Biochemist: The target is the POTRA domain of the cell division protein DivIB from Streptococcus suis: SKKKQIEVVGNERLTAEQVENYSLISPDDYNVTIALHADAYAKNIKKNSSSVETATIKFQFPATFTIHIKEY

The starting binder is a nanobody: QVQLVESGGALVQPGGSLRLSCAASGFTFSNFNMRWYRQAPGKEREWVAGISNVRGATSYEDSVEGRFTISRDDARNTVYLQMNSLKPEDTAVYYCAAYSWGSGGGSESYWGQGTQVTVSS

Co-folded model of the target and the binder:
């Protein structure tokens, strides 16, 4: 399935929208494919923002991604 | 009327190079992340490379990393894919896509119609 919900937690100065875009997750990718590469997407967030200390992404089948960040 | 138009696809020999272009219009290009996808006959469309709109961070599918380079020129509303050391398994229709995540969890995405790349002796 490609239908997905993205939840962002731990953002303080960054908006959820910014974090979602920094991940480079595409709305058009299959959820299972994104989940298999979650570490790469988390690394994209850090590449796109100097204010993010840590980033992780967890997938809850069938459709929910939780992006947890810690800002400096 | 959003438009993404790929060009540069051709027939090349193994080991050769190609540069694909994707010209965009009808939306604010600098607000969108860009990706290249490819689809070989009988296979699912797969992600190839992506580039962010913010810091230009790039990401690549493993089989193309080190051989392909995605870049963007926001002044020309164009994204590129430089493909070096081409292999027969790179044969596919290549599509560019633009996407953005909006407030409230919504998203926008747009697709081009594709350009054919064929790598054969």

Where do they meet?

Structural biologist: The structures and binding outcomes here are all predictions, with no affinity measurements behind them. Numbering runs sequentially along each chain, without an antibody scheme. The site centres on the target's loop from L24 to Y30, flanked by helical residues including E17, N21, K47 and N48. The nanobody's CDR3 lies along that loop and reaches E17 and N21, while CDR2 meets K47 and N48. CDR1 and the framework add polar contacts.

Biochemist: With the starting design as the baseline, what does S109H do in the binder's CDR3?

Structural biologist: It makes a poorer predicted binder. Serine hydrogen-bonds to the target's D28, and a larger side chain may fit badly there. The variant cannot be placed reliably, so its contacts are unknown.

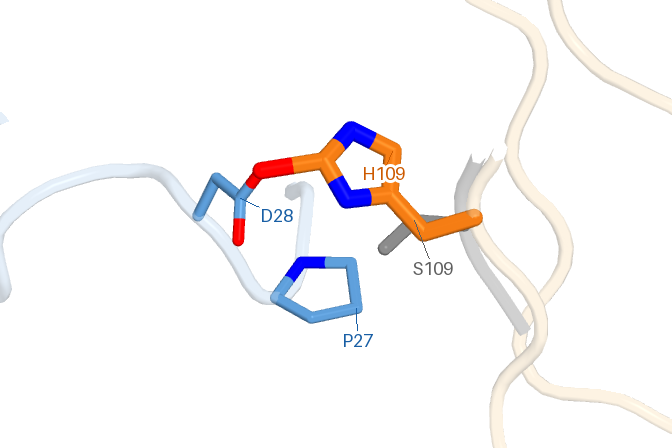
S109H beside target P27 and D28, with the old side chain in gray, the new one in orange and target residues in blue. Throughout, dashed lines are the polar contacts of just the one model drawn; the description keeps to bonds found in a majority of the models.

Biochemist: What about W101F, also in CDR3?

Structural biologist: That is a large predicted loss. Tryptophan rests against the target's K4, I6, E20, N21, I25 and P27 and hydrogen-bonds to the I25 backbone. No dependable pose emerges with phenylalanine, which is smaller and lacks the ring NH. Either difference could matter.

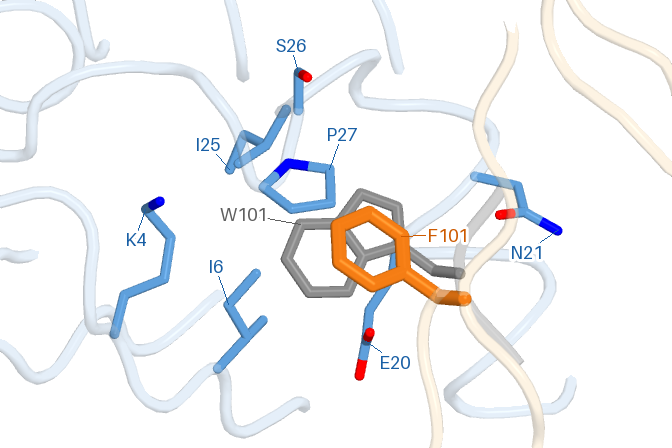
W101F among target K4, I6, E20, N21, I25 and P27.

Biochemist: And A57Q in CDR2?

Structural biologist: The variant is much less likely to bind, by the model. Alanine sits against the target's K47. The binder's placement becomes uncertain with glutamine, so I can only infer that a long polar side chain suits this spot poorly.

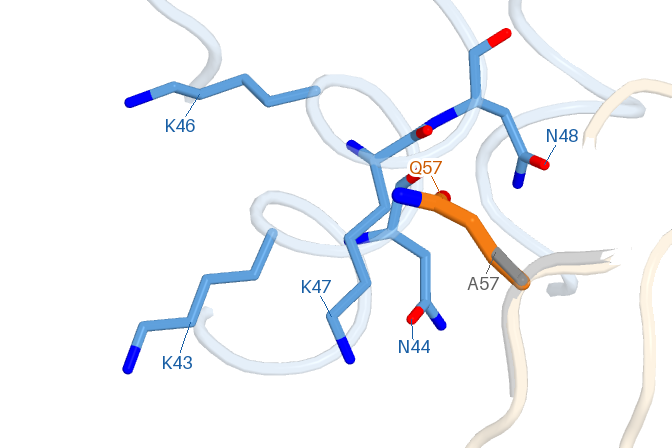
A57Q laid onto the baseline pose, near target N44, K47 and N48.

Biochemist: How does S100R in CDR3 fare?

Structural biologist: It gives a far better predicted binder and becomes the baseline. Serine only grazes the target's N21, and arginine brushes both E17 and N21. A positive charge near the acidic E17 may help, but such light contacts don't explain the size of the gain.

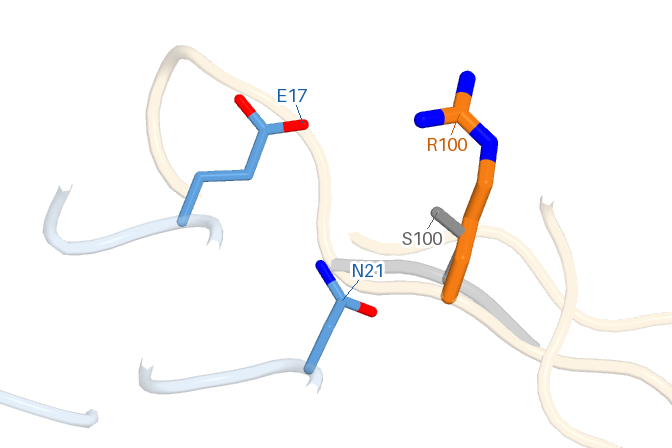
S100R with target E17 and N21.

Biochemist: With R100 carried forward, what happens next door with Y99W?

Structural biologist: Predicted binding is about the same, so the baseline keeps tyrosine. Both rings cover the target's L24, I25, S26 and P27, with the hydrogen bond moving from the backbone of L24 to that of I25. The binder's R35 loses contact with target S26 and Y41, and its Y37 loses a hydrogen bond to S26, at no evident net cost.

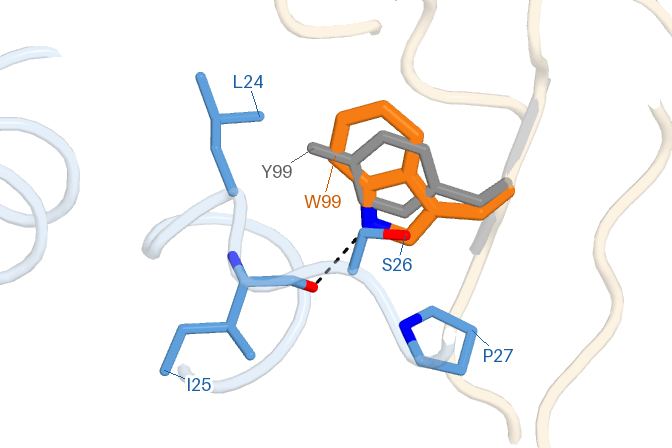
Y99W alongside target L24, I25, S26 and P27.

Biochemist: Further along CDR3, what does S103N do?

Structural biologist: The result is a predicted loss. The serine's backbone hydrogen-bonds to the target's E17, whereas asparagine makes only glancing contact there. Since that bond comes from the main chain, the edit may act by changing the local shape of CDR3.

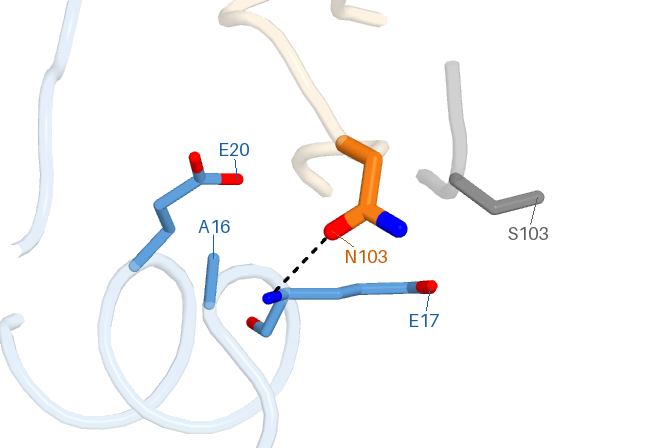
S103N near target A16, E17 and E20.

Biochemist: Back in CDR2, how about A57R?

Structural biologist: It is a much poorer predicted binder. Arginine reaches the target's N48 as well as K47, but the binder's R55 comes away from N48, and its R35 loses the hydrogen bond to target Y41. A long side chain may crowd this spot, and a positive charge beside K47 could add to the cost.

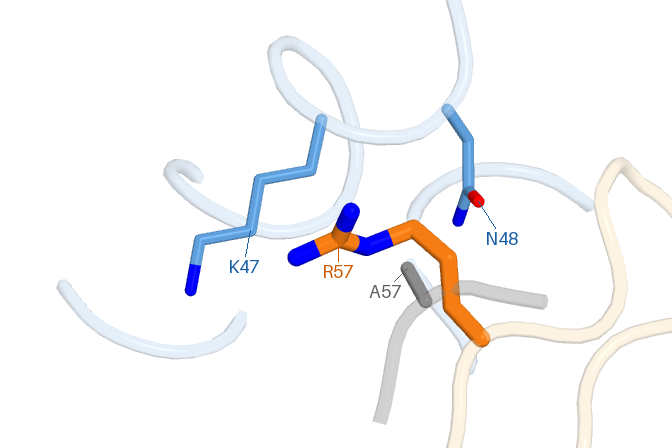
A57R beside target K47 and N48.

Biochemist: What does the model make of Y99S?

Structural biologist: It finds binding far less likely. Where tyrosine covers the target's L24 to P27, serine holds no lasting contact, and the binder shifts position. Its R35 loses the salt bridge to target D29 and the hydrogen bond to Y41, while its W101 no longer leans on target I25. The ring at 99 seems to help seat the surrounding interface.

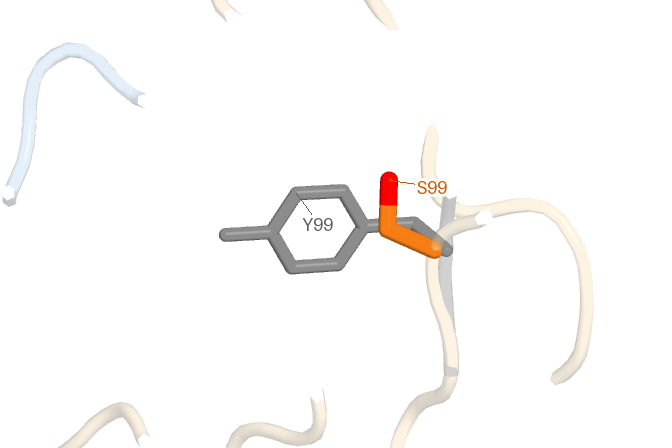
Y99S, with the baseline binder laid onto the variant's pose.

Biochemist: And W101V?

Structural biologist: A large predicted loss follows, and the model cannot settle on a placement. Valine is hydrophobic, but it has neither tryptophan's broad surface nor a side-chain donor for the target's I25 backbone. Together with phenylalanine, it suggests that hydrophobicity alone is insufficient here.

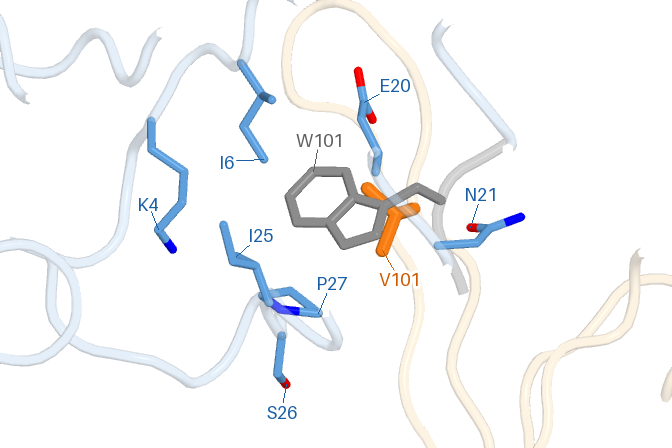
W101V with target K4, I6, E20, N21, I25 and P27.

Biochemist: How does S109R compare with the baseline?

Structural biologist: It is a far poorer predicted binder. Arginine replaces serine's hydrogen bond to the target's D28 with a salt bridge and lies against P27 and D28. Those contacts look favorable and don't account for the loss. Since histidine also loses, small size may matter more here than complementary charge.

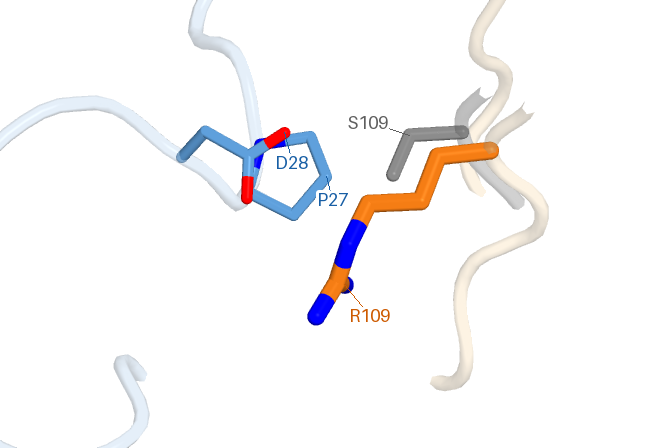
S109R next to target P27 and D28.

Biochemist: What about Y99F?

Structural biologist: The prediction is essentially unchanged, and tyrosine stays. Phenylalanine gives up the hydrogen bond to the target's L24 backbone but still covers L24 through P27. With tryptophan tolerated and serine costly, the aromatic ring appears to matter more than the hydroxyl.

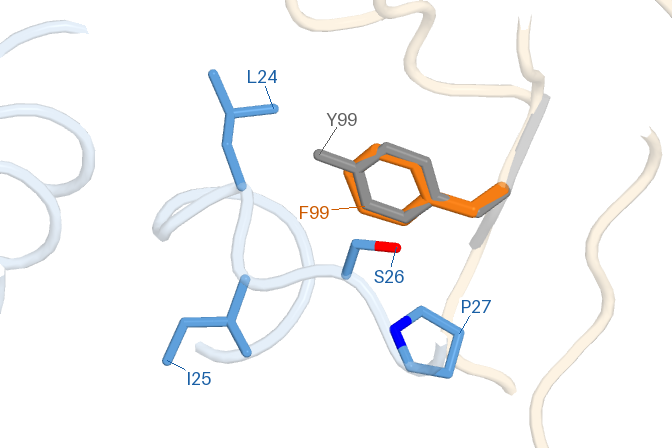
Y99F beside target L24, I25, S26 and P27.

Biochemist: In CDR2, what comes of R55Y?

Structural biologist: That variant is less likely to bind, by the model. Both side chains rest on the target's N48, so that contact offers no explanation. Arginine's flexibility or charge may contribute something that tyrosine cannot.

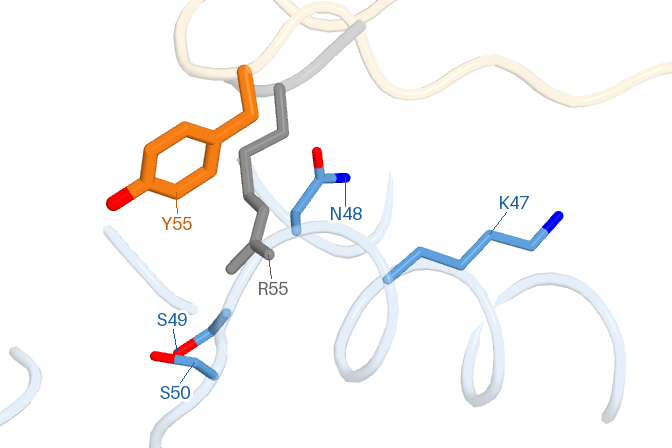
R55Y near target K47, N48, S49 and S50.

Biochemist: And S107Q in CDR3?

Structural biologist: It brings a large predicted loss. Serine sits against the target's P27, and glutamine keeps that contact while extending to K3. The cause is unclear from the contacts, though a longer side chain might disturb how CDR3 lies.

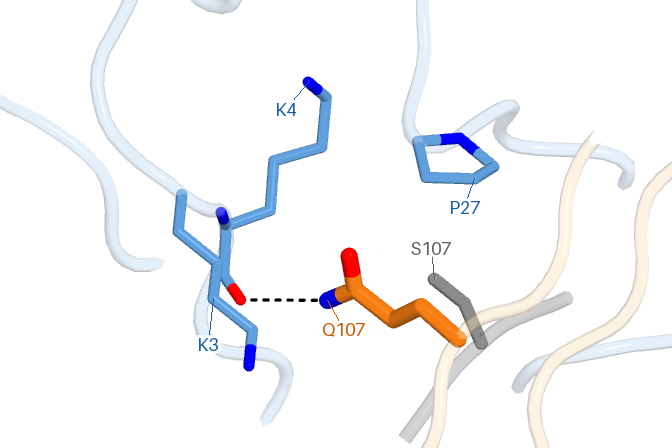
S107Q with target K3, K4 and P27.

Biochemist: What does G102T do in the same loop?

Structural biologist: It yields a better predicted binder and joins R100 in the baseline. Glycine just skims the target's E17, and threonine lightly touches E17 and E20. With so little new contact, one possibility is that threonine restricts the flexible backbone beside the binder's W101.

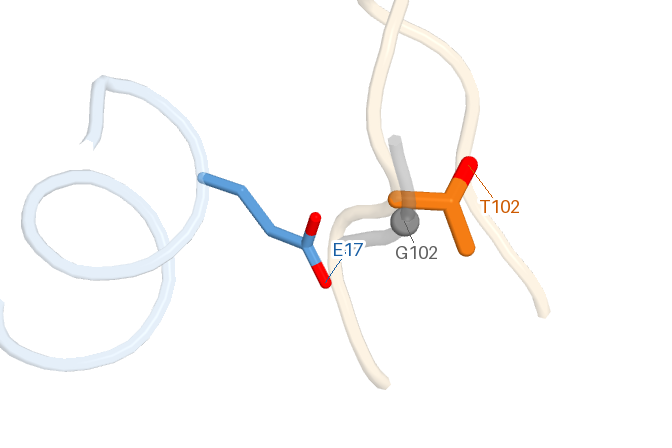
G102T near target E17.

Biochemist: How does A57V fare on that baseline?

Structural biologist: It is a predicted gain, and the edit is carried forward. Valine keeps alanine's contact with the target's K47 and adds N48, although the binder's R55 loses a hydrogen bond to target S50. Arginine at 57 reaches the same residues, so touching N48 cannot be the whole reason. A compact nonpolar group probably fits against the lysine's hydrocarbon stem better than long, polar glutamine or arginine does.

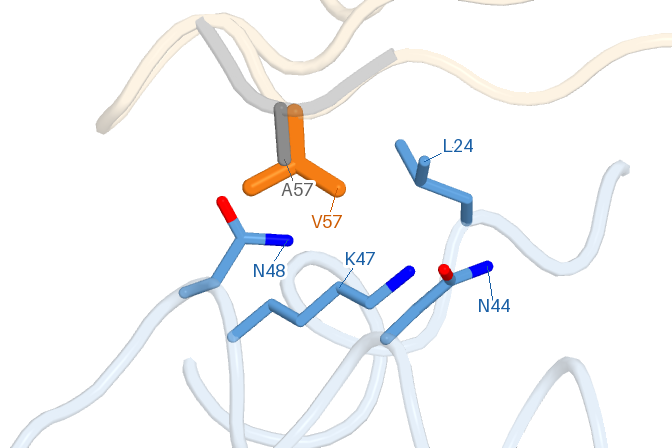
A57V among target L24, N44, K47 and N48.

Biochemist: What about R35T in CDR1?

Structural biologist: Predicted binding stays roughly level, so the baseline retains arginine. Arginine forms a salt bridge with the target's D29, touches S26, and hydrogen-bonds to Y41 and the L24 backbone. Threonine has no persistent partner. Meanwhile, the binder's E44 and W47 settle against target Y30 and D29 respectively, which may compensate, though its R45 comes near the like-charged target K2.

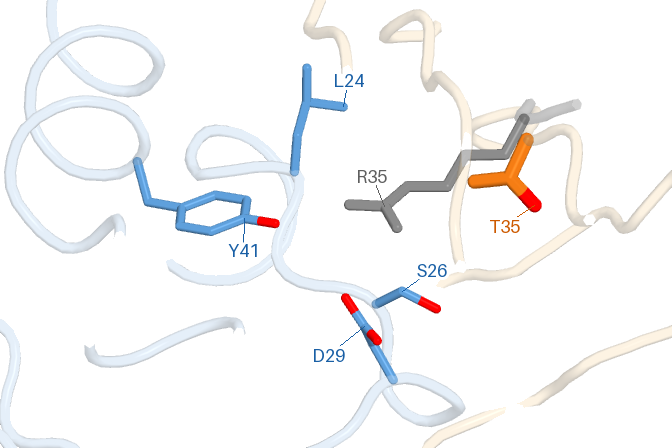
R35T with target L24, S26, D29 and Y41.

Biochemist: Which design comes out best overall?

Structural biologist: The one carrying S100R, G102T and A57V, a far better predicted binder than the start, with a confidently modelled interface: QVQLVESGGALVQPGGSLRLSCAASGFTFSNFNMRWYRQAPGKEREWVAGISNVRGVTSYEDSVEGRFTISRDDARNTVYLQMNSLKPEDTAVYYCAAYRWTSGGGSESYWGQGTQVTVSS

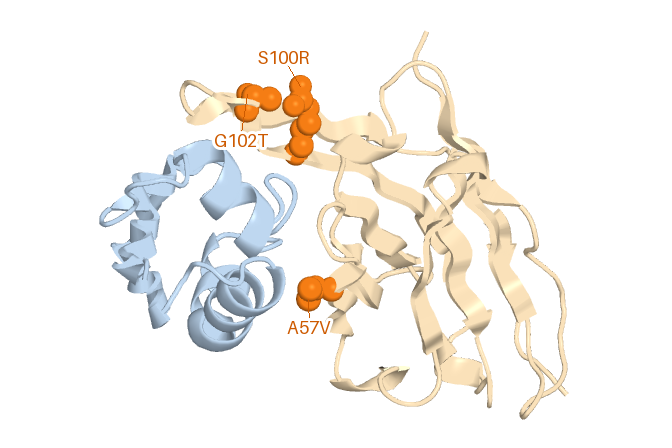
The whole final complex, with the target in pale blue, the binder in pale orange and the side chains changed by A57V, S100R and G102T as orange spheres.

Biochemist: So what does this target want from a binder?

Structural biologist: The predictions favor aromatic side chains in CDR3 over the target's L24 to P27 loop. Binder position 101 does best with tryptophan, while 99 accepts tyrosine, phenylalanine or tryptophan. Beside them, arginine at 100 and threonine at 102 are favored near the target's E17, despite making little contact. In CDR2, facing target K47 and N48, the preference is for compact, nonpolar valine at 57 and for arginine over tyrosine at 55. The binder's R35 is well connected, yet threonine replaces it with little predicted change.

The model argues against shrinking 101, removing the ring at 99, putting a long polar side chain at 57, or enlarging the serines at 103, 107 and 109. At those serines, every larger replacement tried is a predicted loss, even one that adds a salt bridge.